User: What surface does this nanobody cover on the UPF0434 protein MBELCI_0233, from Alphaproteobacteria?

Target: MTDDPNLPGDLPPPPVPPVDPIPDPGPDPRAGRAAFDRRMLEALVCPQTQGPLTYDAERQELVSRAANLAYPIRGGIPVMLADEARALE

Starting nanobody: QVQLVESGGGLVQAGGSLRLSCVVSGSSFDSMFMGWYRQAPGKQRELVAAIIFGEMKFYVDSVKGRFTISKDNAKKTVYLQMNSLKPEDTADYFCNLAATLYSDDEVWGQGTQVTVSS

The two are predicted to dock like this:
Amino acid sequence: MTDDPNLPGDLPPPPVPPVDPIPDPGPDPRAGRAAFDRRMLEALVCPQTQGPLTYDAERQELVSRAANLAYPIRGGIPVMLADEARALE
Amino acid sequence: QVQLVESGGGLVQAGGSLRLSCVVSGSSFDSMFMGWYRQAPGKQRELVAAIIFGEMKFYVDSVKGRFTISKDNAKKTVYLQMNSLKPEDTADYFCNLAATLYSDDEVWGQGTQVTVSS
């Protein structure tokens, strides 16, 4: 389970298609809520800059270019502490 | 760009097993989220299992102990091993991947039908 950092400001509707392969029976957004767990993940932002993070699968890191830091992911859990982060370059 | 091709669905008797495959093609397999969803007729699509950050696994309660999600990085493939299948597992199964945290790059497959007969 990842931590729940603040999301960036107003976002456009999720990129999940508003119409999945099922018919949309009305104003039920559940067909487009493929990101239920993804809303938790979308809340992840750099704790120093509040900016976006880039996933580096090979290094198992969440990279904040604005902070010049890469936060480690251990066992699938991000460790978003500056003391644990790798300085870029 | 990324494309997903699901396979492995079919007709199986209750108690049987199937293994679904989701082959990822394109320039990158490095996905933050790799998930299997299912949708039965007249029901909403539900998340069944996921791999998050390449290691953390999630299962919906109804499949815990029966289904196993896994991946093979060399083959760029996500699997769903489905054991002890029940008629209520009958659904279209869809693979979903997203490379980033923010959902604007997710990709869906076309789905593969699983039918479990009693």

Advisor: It covers a helix carrying Arg38, Leu41 and Glu42, and a neighbouring hydrophobic patch that includes Leu44, Tyr55, Leu62 and Ile73. The binder's Phe53, in CDR2, lies on that patch, while CDR3 makes polar contacts with the helix. Numbering runs sequentially along each chain, without an antibody scheme. All structures and outcomes here come from prediction rather than measurement, so real binding may differ.

User: With that design as the baseline, what does F33A/S103H do?

Advisor: It is predicted to weaken binding. In CDR1, Phe33 rests against the target's Arg38, which alanine is too short to reach. In CDR3, Ser103 hydrogen-bonds to the target's Arg38 and Glu42, whereas histidine only packs against Glu42. The binder shifts, and either loss could be responsible.

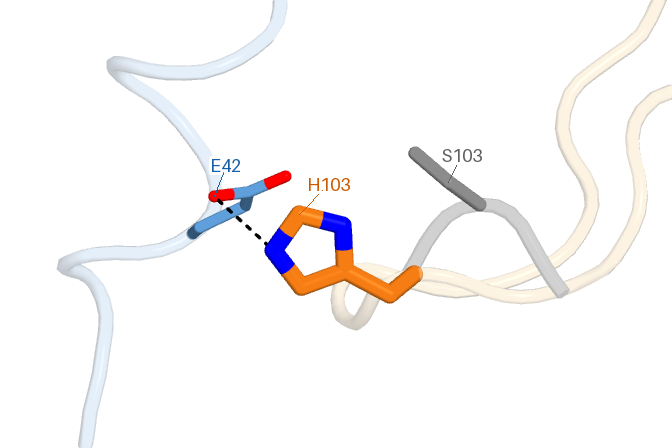
S103H beside the target's Glu42, with the old side chain gray, the new one orange and target residues blue. Each close-up shows one of several predicted models, with close polar atoms joined by dashes; the description keeps to bonds found in a majority of the models.

User: What about E55D/Y102R/S103T?

Advisor: The modelled interaction gets weaker. The binder's Tyr102 hydrogen-bonds to the backbone of the target's Leu44 and Leu53, while arginine only grazes the helix. Thr103 still bonds to the target's Glu42 but no longer to Arg38, and Asp55 keeps the contact with the target's Gly75. The lost hydrogen bonds may contribute.

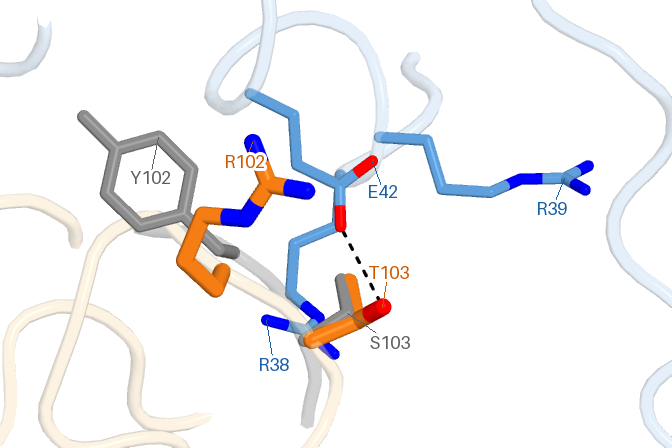
S103T and Y102R near the target's Arg38, Arg39 and Glu42.

User: And D30S/M32I/E55D?

Advisor: This mutant is expected to reduce affinity. In CDR1, Ser30 nearly loses contact with the target's Ala57, and Ile32 keeps the target's Tyr55 but gives up Leu41. Asp55 contacts what glutamate did. As the binder moves, its Ser103 loses the bond to Glu42 and its Glu106 the salt bridge to Arg38, which new packing elsewhere apparently cannot offset.

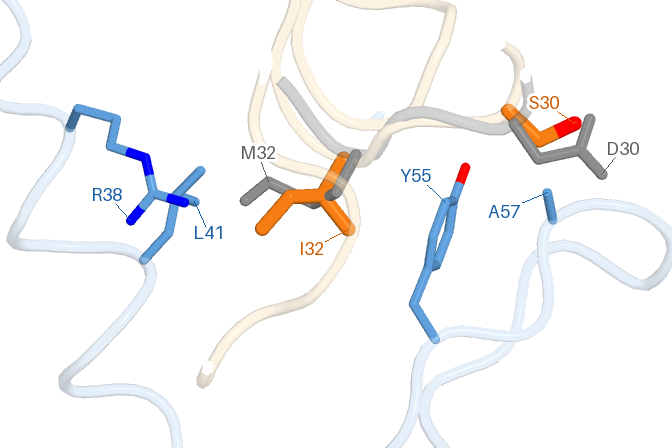
M32I and D30S with the target's Leu41, Tyr55 and Ala57.

User: How does I52P/S103N fare?

Advisor: It is predicted to impair binding severely, and its placement is too uncertain to read contacts from. The baseline's Ile52 touches the target's Leu41 just ahead of Phe53, so proline might distort CDR2. Asparagine could also disturb the hydrogen bonds made by Ser103.

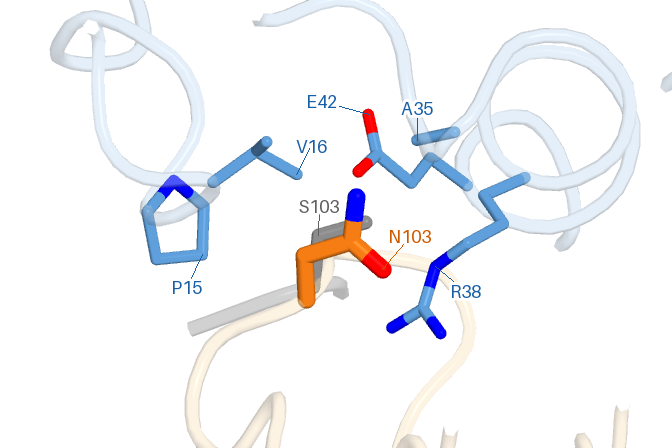
S103N near the target's Arg38 and Glu42.

User: What happens with F58E/A98V?

Advisor: The modelled interaction gets stronger, and this becomes the baseline. In CDR2, Phe58 has no consistent contact, but Glu58 lies against the target's Phe36, as the binder's Phe33 now does too. In CDR3, valine packs against the target's Arg38, which alanine only brushes. Arginine's long chain offers a surface for nonpolar packing, though either replacement could supply the gain.

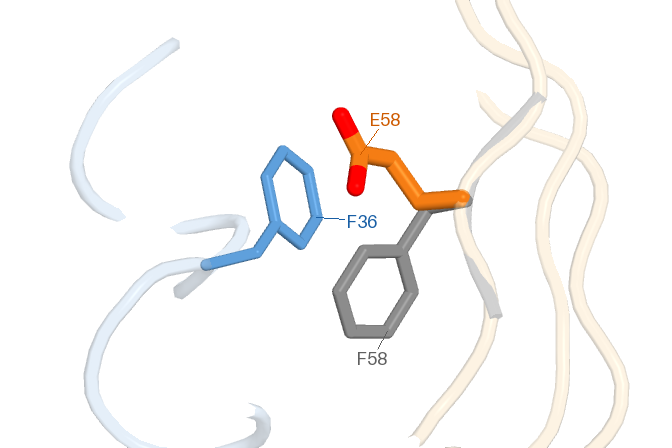
F58E beside the target's Phe36.

User: What does E55R/V98L/T100S do on that background?

Advisor: It is predicted to destabilize the complex. Arg55 still touches the target's Gly75, Leu98 reaches Glu42 as well as Arg38, and binder position 100 stays out of steady contact. The binder's Asn96 even gains a hydrogen bond to Arg38. The pose changes, but these contacts don't explain the decline.

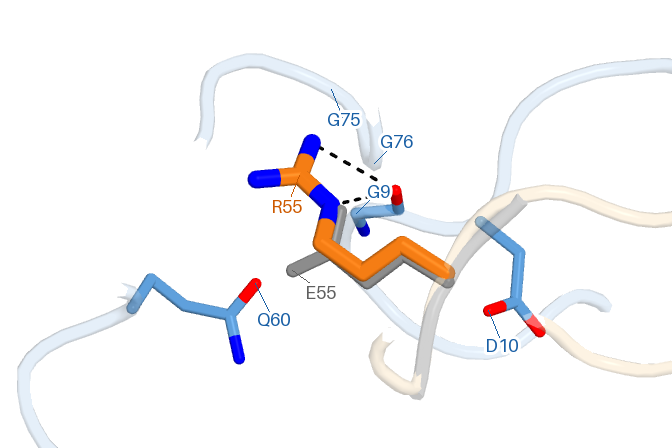
E55R near the target's Gln60, Gly75 and Gly76.

User: And I52R/F53I/E58Y?

Advisor: Affinity is expected to fall sharply, with no reliable placement of the binder. All three replacements are in CDR2, where Ile52 and Glu58 contact the target's Phe36 and Phe53 fills the hydrophobic patch. Isoleucine may cover that patch less well than an aromatic ring, and Arg52 would bring charge into nonpolar surroundings, but their effects can't be separated.

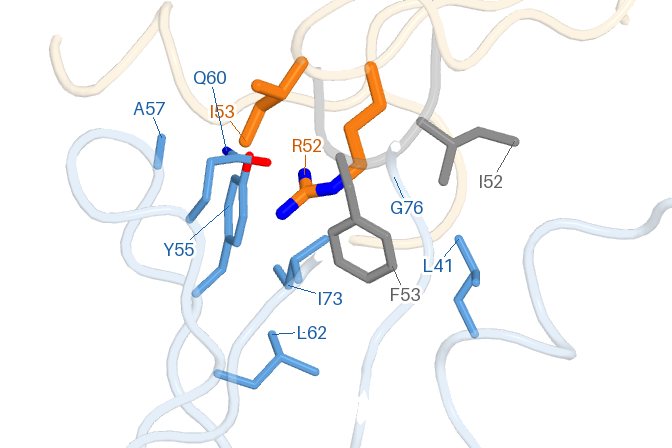
F53I and I52R with the target's Leu41, Tyr55, Leu62 and Ile73.

User: What about M32P/E55R/M56R?

Advisor: This mutant is predicted to strengthen binding and takes over as the baseline. Pro32 keeps the target's Tyr55 while releasing Leu41. Arg55 only skims the target, and Arg56 rests on its Gly76 as methionine did. The backbone of the binder's Phe53 regains a hydrogen bond to the target's Gln60, present in the starting design. Proline may also steady CDR1. Since E55R appears in a losing mutant too, it can't be credited alone.

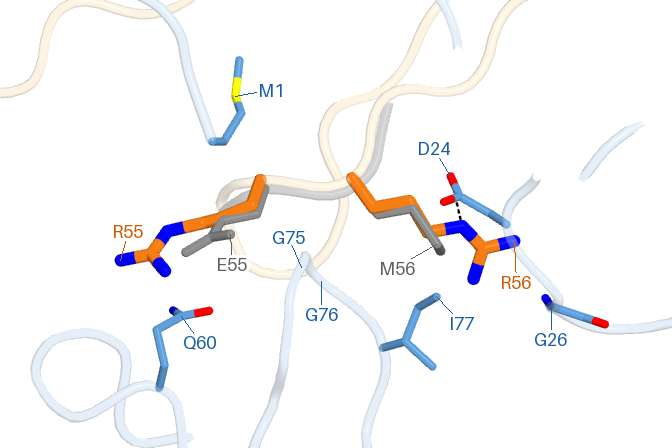
M56R and E55R near the target's Gln60, Gly75 and Gly76.

User: How about V98L/S103P?

Advisor: Predicted binding is essentially unchanged, so the baseline stays. Leucine packs against the target's Arg38 like valine, and Pro103 touches the target's Glu42 without serine's hydrogen bond. The binder's Tyr102 slips off Glu42 while its Asn96 bonds to Arg38, so gains and losses may cancel.

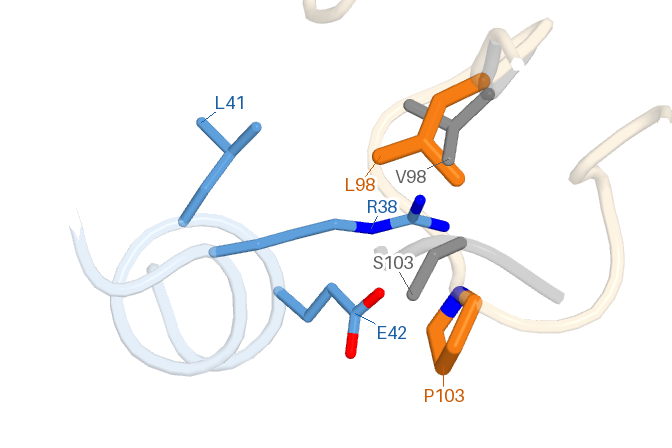
V98L and S103P with the target's Arg38, Leu41 and Glu42.

User: What does F33P/R55K do?

Advisor: It is predicted to destabilize the complex greatly, leaving no trustworthy pose. The baseline's Phe33 spans the target's Phe36, Arg38 and Leu41. Proline lacks that reach and, directly after Pro32, may constrain the loop. R55K keeps the charge at a marginal contact, so it seems the less likely cause.

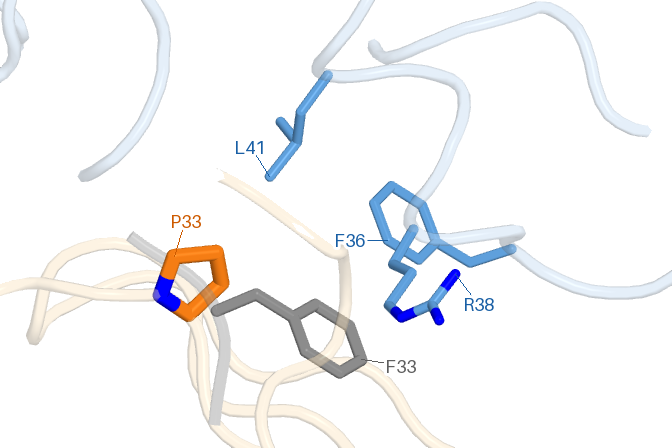
F33P near the target's Phe36, Arg38 and Leu41.

User: And D30Y/R56Y/K57F?

Advisor: The modelled interaction gets much weaker. Tyr30 still touches the target's Ala57, Tyr56 adds hydrogen bonds to the backbone of its Gly75 and Gly76, and Phe57 reaches its Pro5, where lysine has no steady partner. The binder shifts, but the added contacts leave the drop unexplained.

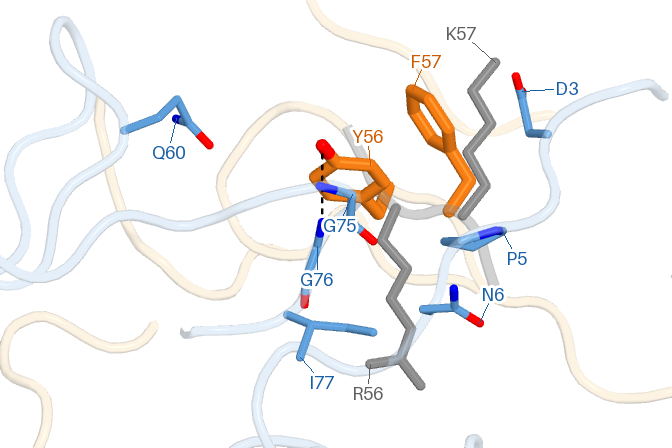
R56Y and K57F with the target's Pro5, Gly75 and Gly76.

User: What happens with V98L/A99L/Y102R?

Advisor: These CDR3 replacements are expected to enhance affinity, and all three enter the baseline. Leu98 stays on the target's Arg38, position 99 makes no steady contact either way, and Arg102 trades tyrosine's packing and hydrogen bonds for a faint touch on the target's Glu42. The gain may come from repositioning: the binder's Asn96 bonds to Arg38, while its Ser103 meets Arg39 and adds a backbone hydrogen bond to Glu42. V98L and Y102R both occur in losing mutants too, so context seems to matter.

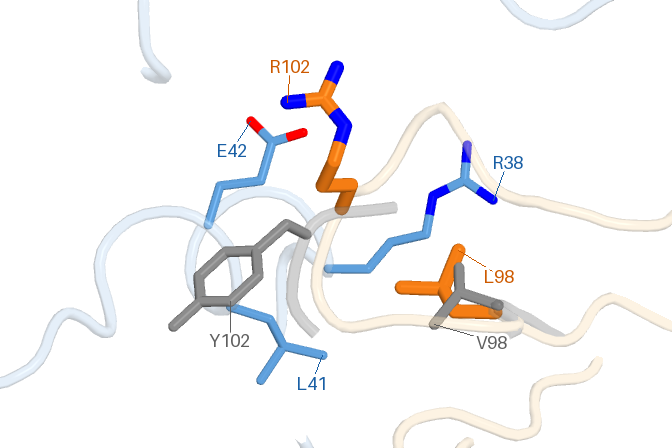
Y102R and V98L beside the target's Arg38, Leu41 and Glu42.

User: How does D30S/P32H/R102I compare?

Advisor: It is predicted to weaken binding substantially. Ser30 loosens from the target's Ala57, His32 touches its Leu41 as well as Tyr55, and Ile102 has no steady partner. In the shifted pose, the binder's Phe53 and Ser103 lose their backbone bonds to Gln60 and Glu42 respectively, which probably outweighs the added packing.

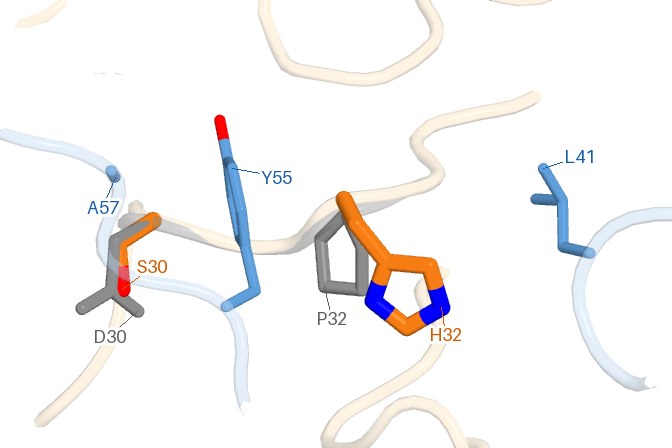
P32H and D30S with the target's Leu41, Tyr55 and Ala57.

User: What about N96Y/L101W?

Advisor: A large loss of affinity is expected. Tyr96 keeps the hydrogen bond to the target's Arg38 and adds packing. Leu101 touches the target's Leu53, whereas tryptophan reaches Leu41, Leu44, Tyr55 and Leu62 and bonds to the backbone of Leu41. The binder's Phe53 already uses that patch, so crowding is possible, but the contacts give no clear cause.

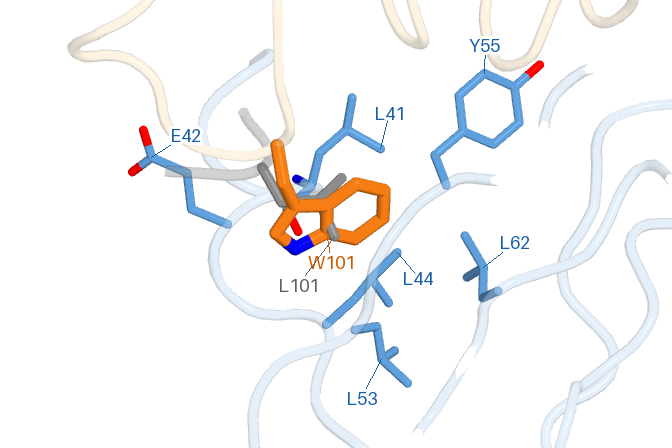
L101W among the target's Leu41, Leu44, Leu53, Tyr55 and Leu62.

User: And N96D/S103H?

Advisor: The pair is predicted to impair binding. Asp96 turns the hydrogen bond with the target's Arg38 into a salt bridge, and the binder's Asp104 no longer sits near the like-charged Glu42. However, His103 loses serine's hydrogen bonds to Glu42 and its contact with Arg39, which may be the greater cost.

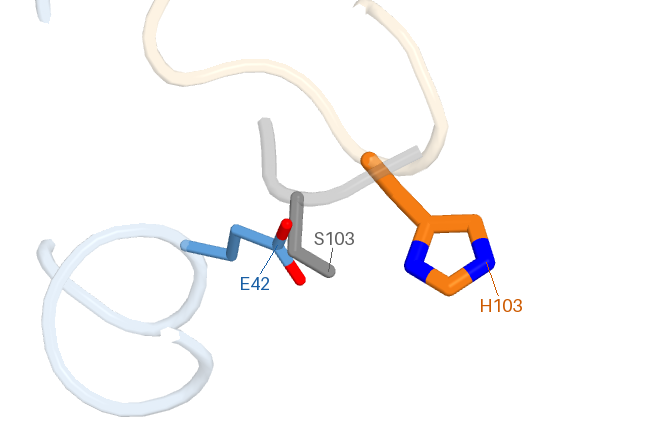
S103H beside the target's Glu42.

User: What does P32V/F33W/S103W do?

Advisor: The modelled interaction gets far weaker. Val32 keeps the target's Tyr55, but Trp33 exchanges the target's Phe36 for Leu41, and Trp103 makes only glancing contacts in place of serine's hydrogen bonds. The binder's Leu47 also leaves Phe36, and its Leu98 leaves Arg38. The larger rings may push the binder out of position.

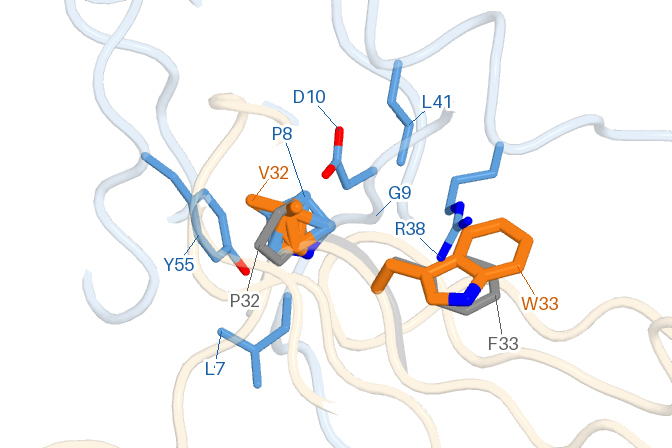
F33W and P32V near the target's Arg38, Leu41 and Tyr55.

User: Which design is best overall?

Advisor: It is the baseline carrying M32P/E55R/M56R/F58E/A98L/A99L/Y102R. Its interface is confidently modelled, and it is predicted to bind far more strongly than the starting nanobody.

Final nanobody: QVQLVESGGGLVQAGGSLRLSCVVSGSSFDSPFMGWYRQAPGKQRELVAAIIFGRRKEYVDSVKGRFTISKDNAKKTVYLQMNSLKPEDTADYFCNLLLTLRSDDEVWGQGTQVTVSS

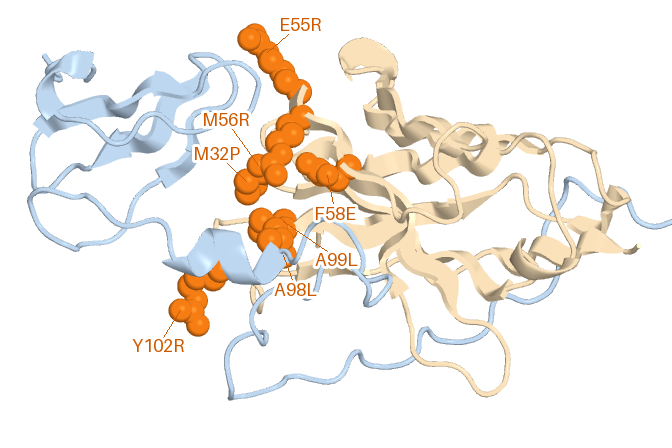
The final complex, with the target pale blue, the binder pale orange and side chains that differ from the start as orange spheres.

User: What does this target want from a binder?

Advisor: The predictions favor an aromatic anchor, Phe53, on the target's hydrophobic patch, with its backbone bonded to Tyr55 and Gln60. They favor Phe33 across the target's Phe36 and Arg38, with the binder's Leu47, Ile52 and Glu58 also gathered around Phe36, and a compact Pro32 against the target's Tyr55.

On the helix, they favor surrounding Arg38 with an aliphatic side chain at binder position 98, a hydrogen bond from Asn96 and a salt bridge from Glu106. The target's Glu42 appears best served by a small hydrogen-bonding residue such as Ser103, although proline is tolerated there in one combination.

They disfavor mutants that replace Phe33, Ile52 or Phe53, put bulky rings at 101 or 103, or add several aromatics at the interface's edge. Every mutant combines replacements, so these preferences are inferences, but extra contacts alone are a poor guide to predicted binding.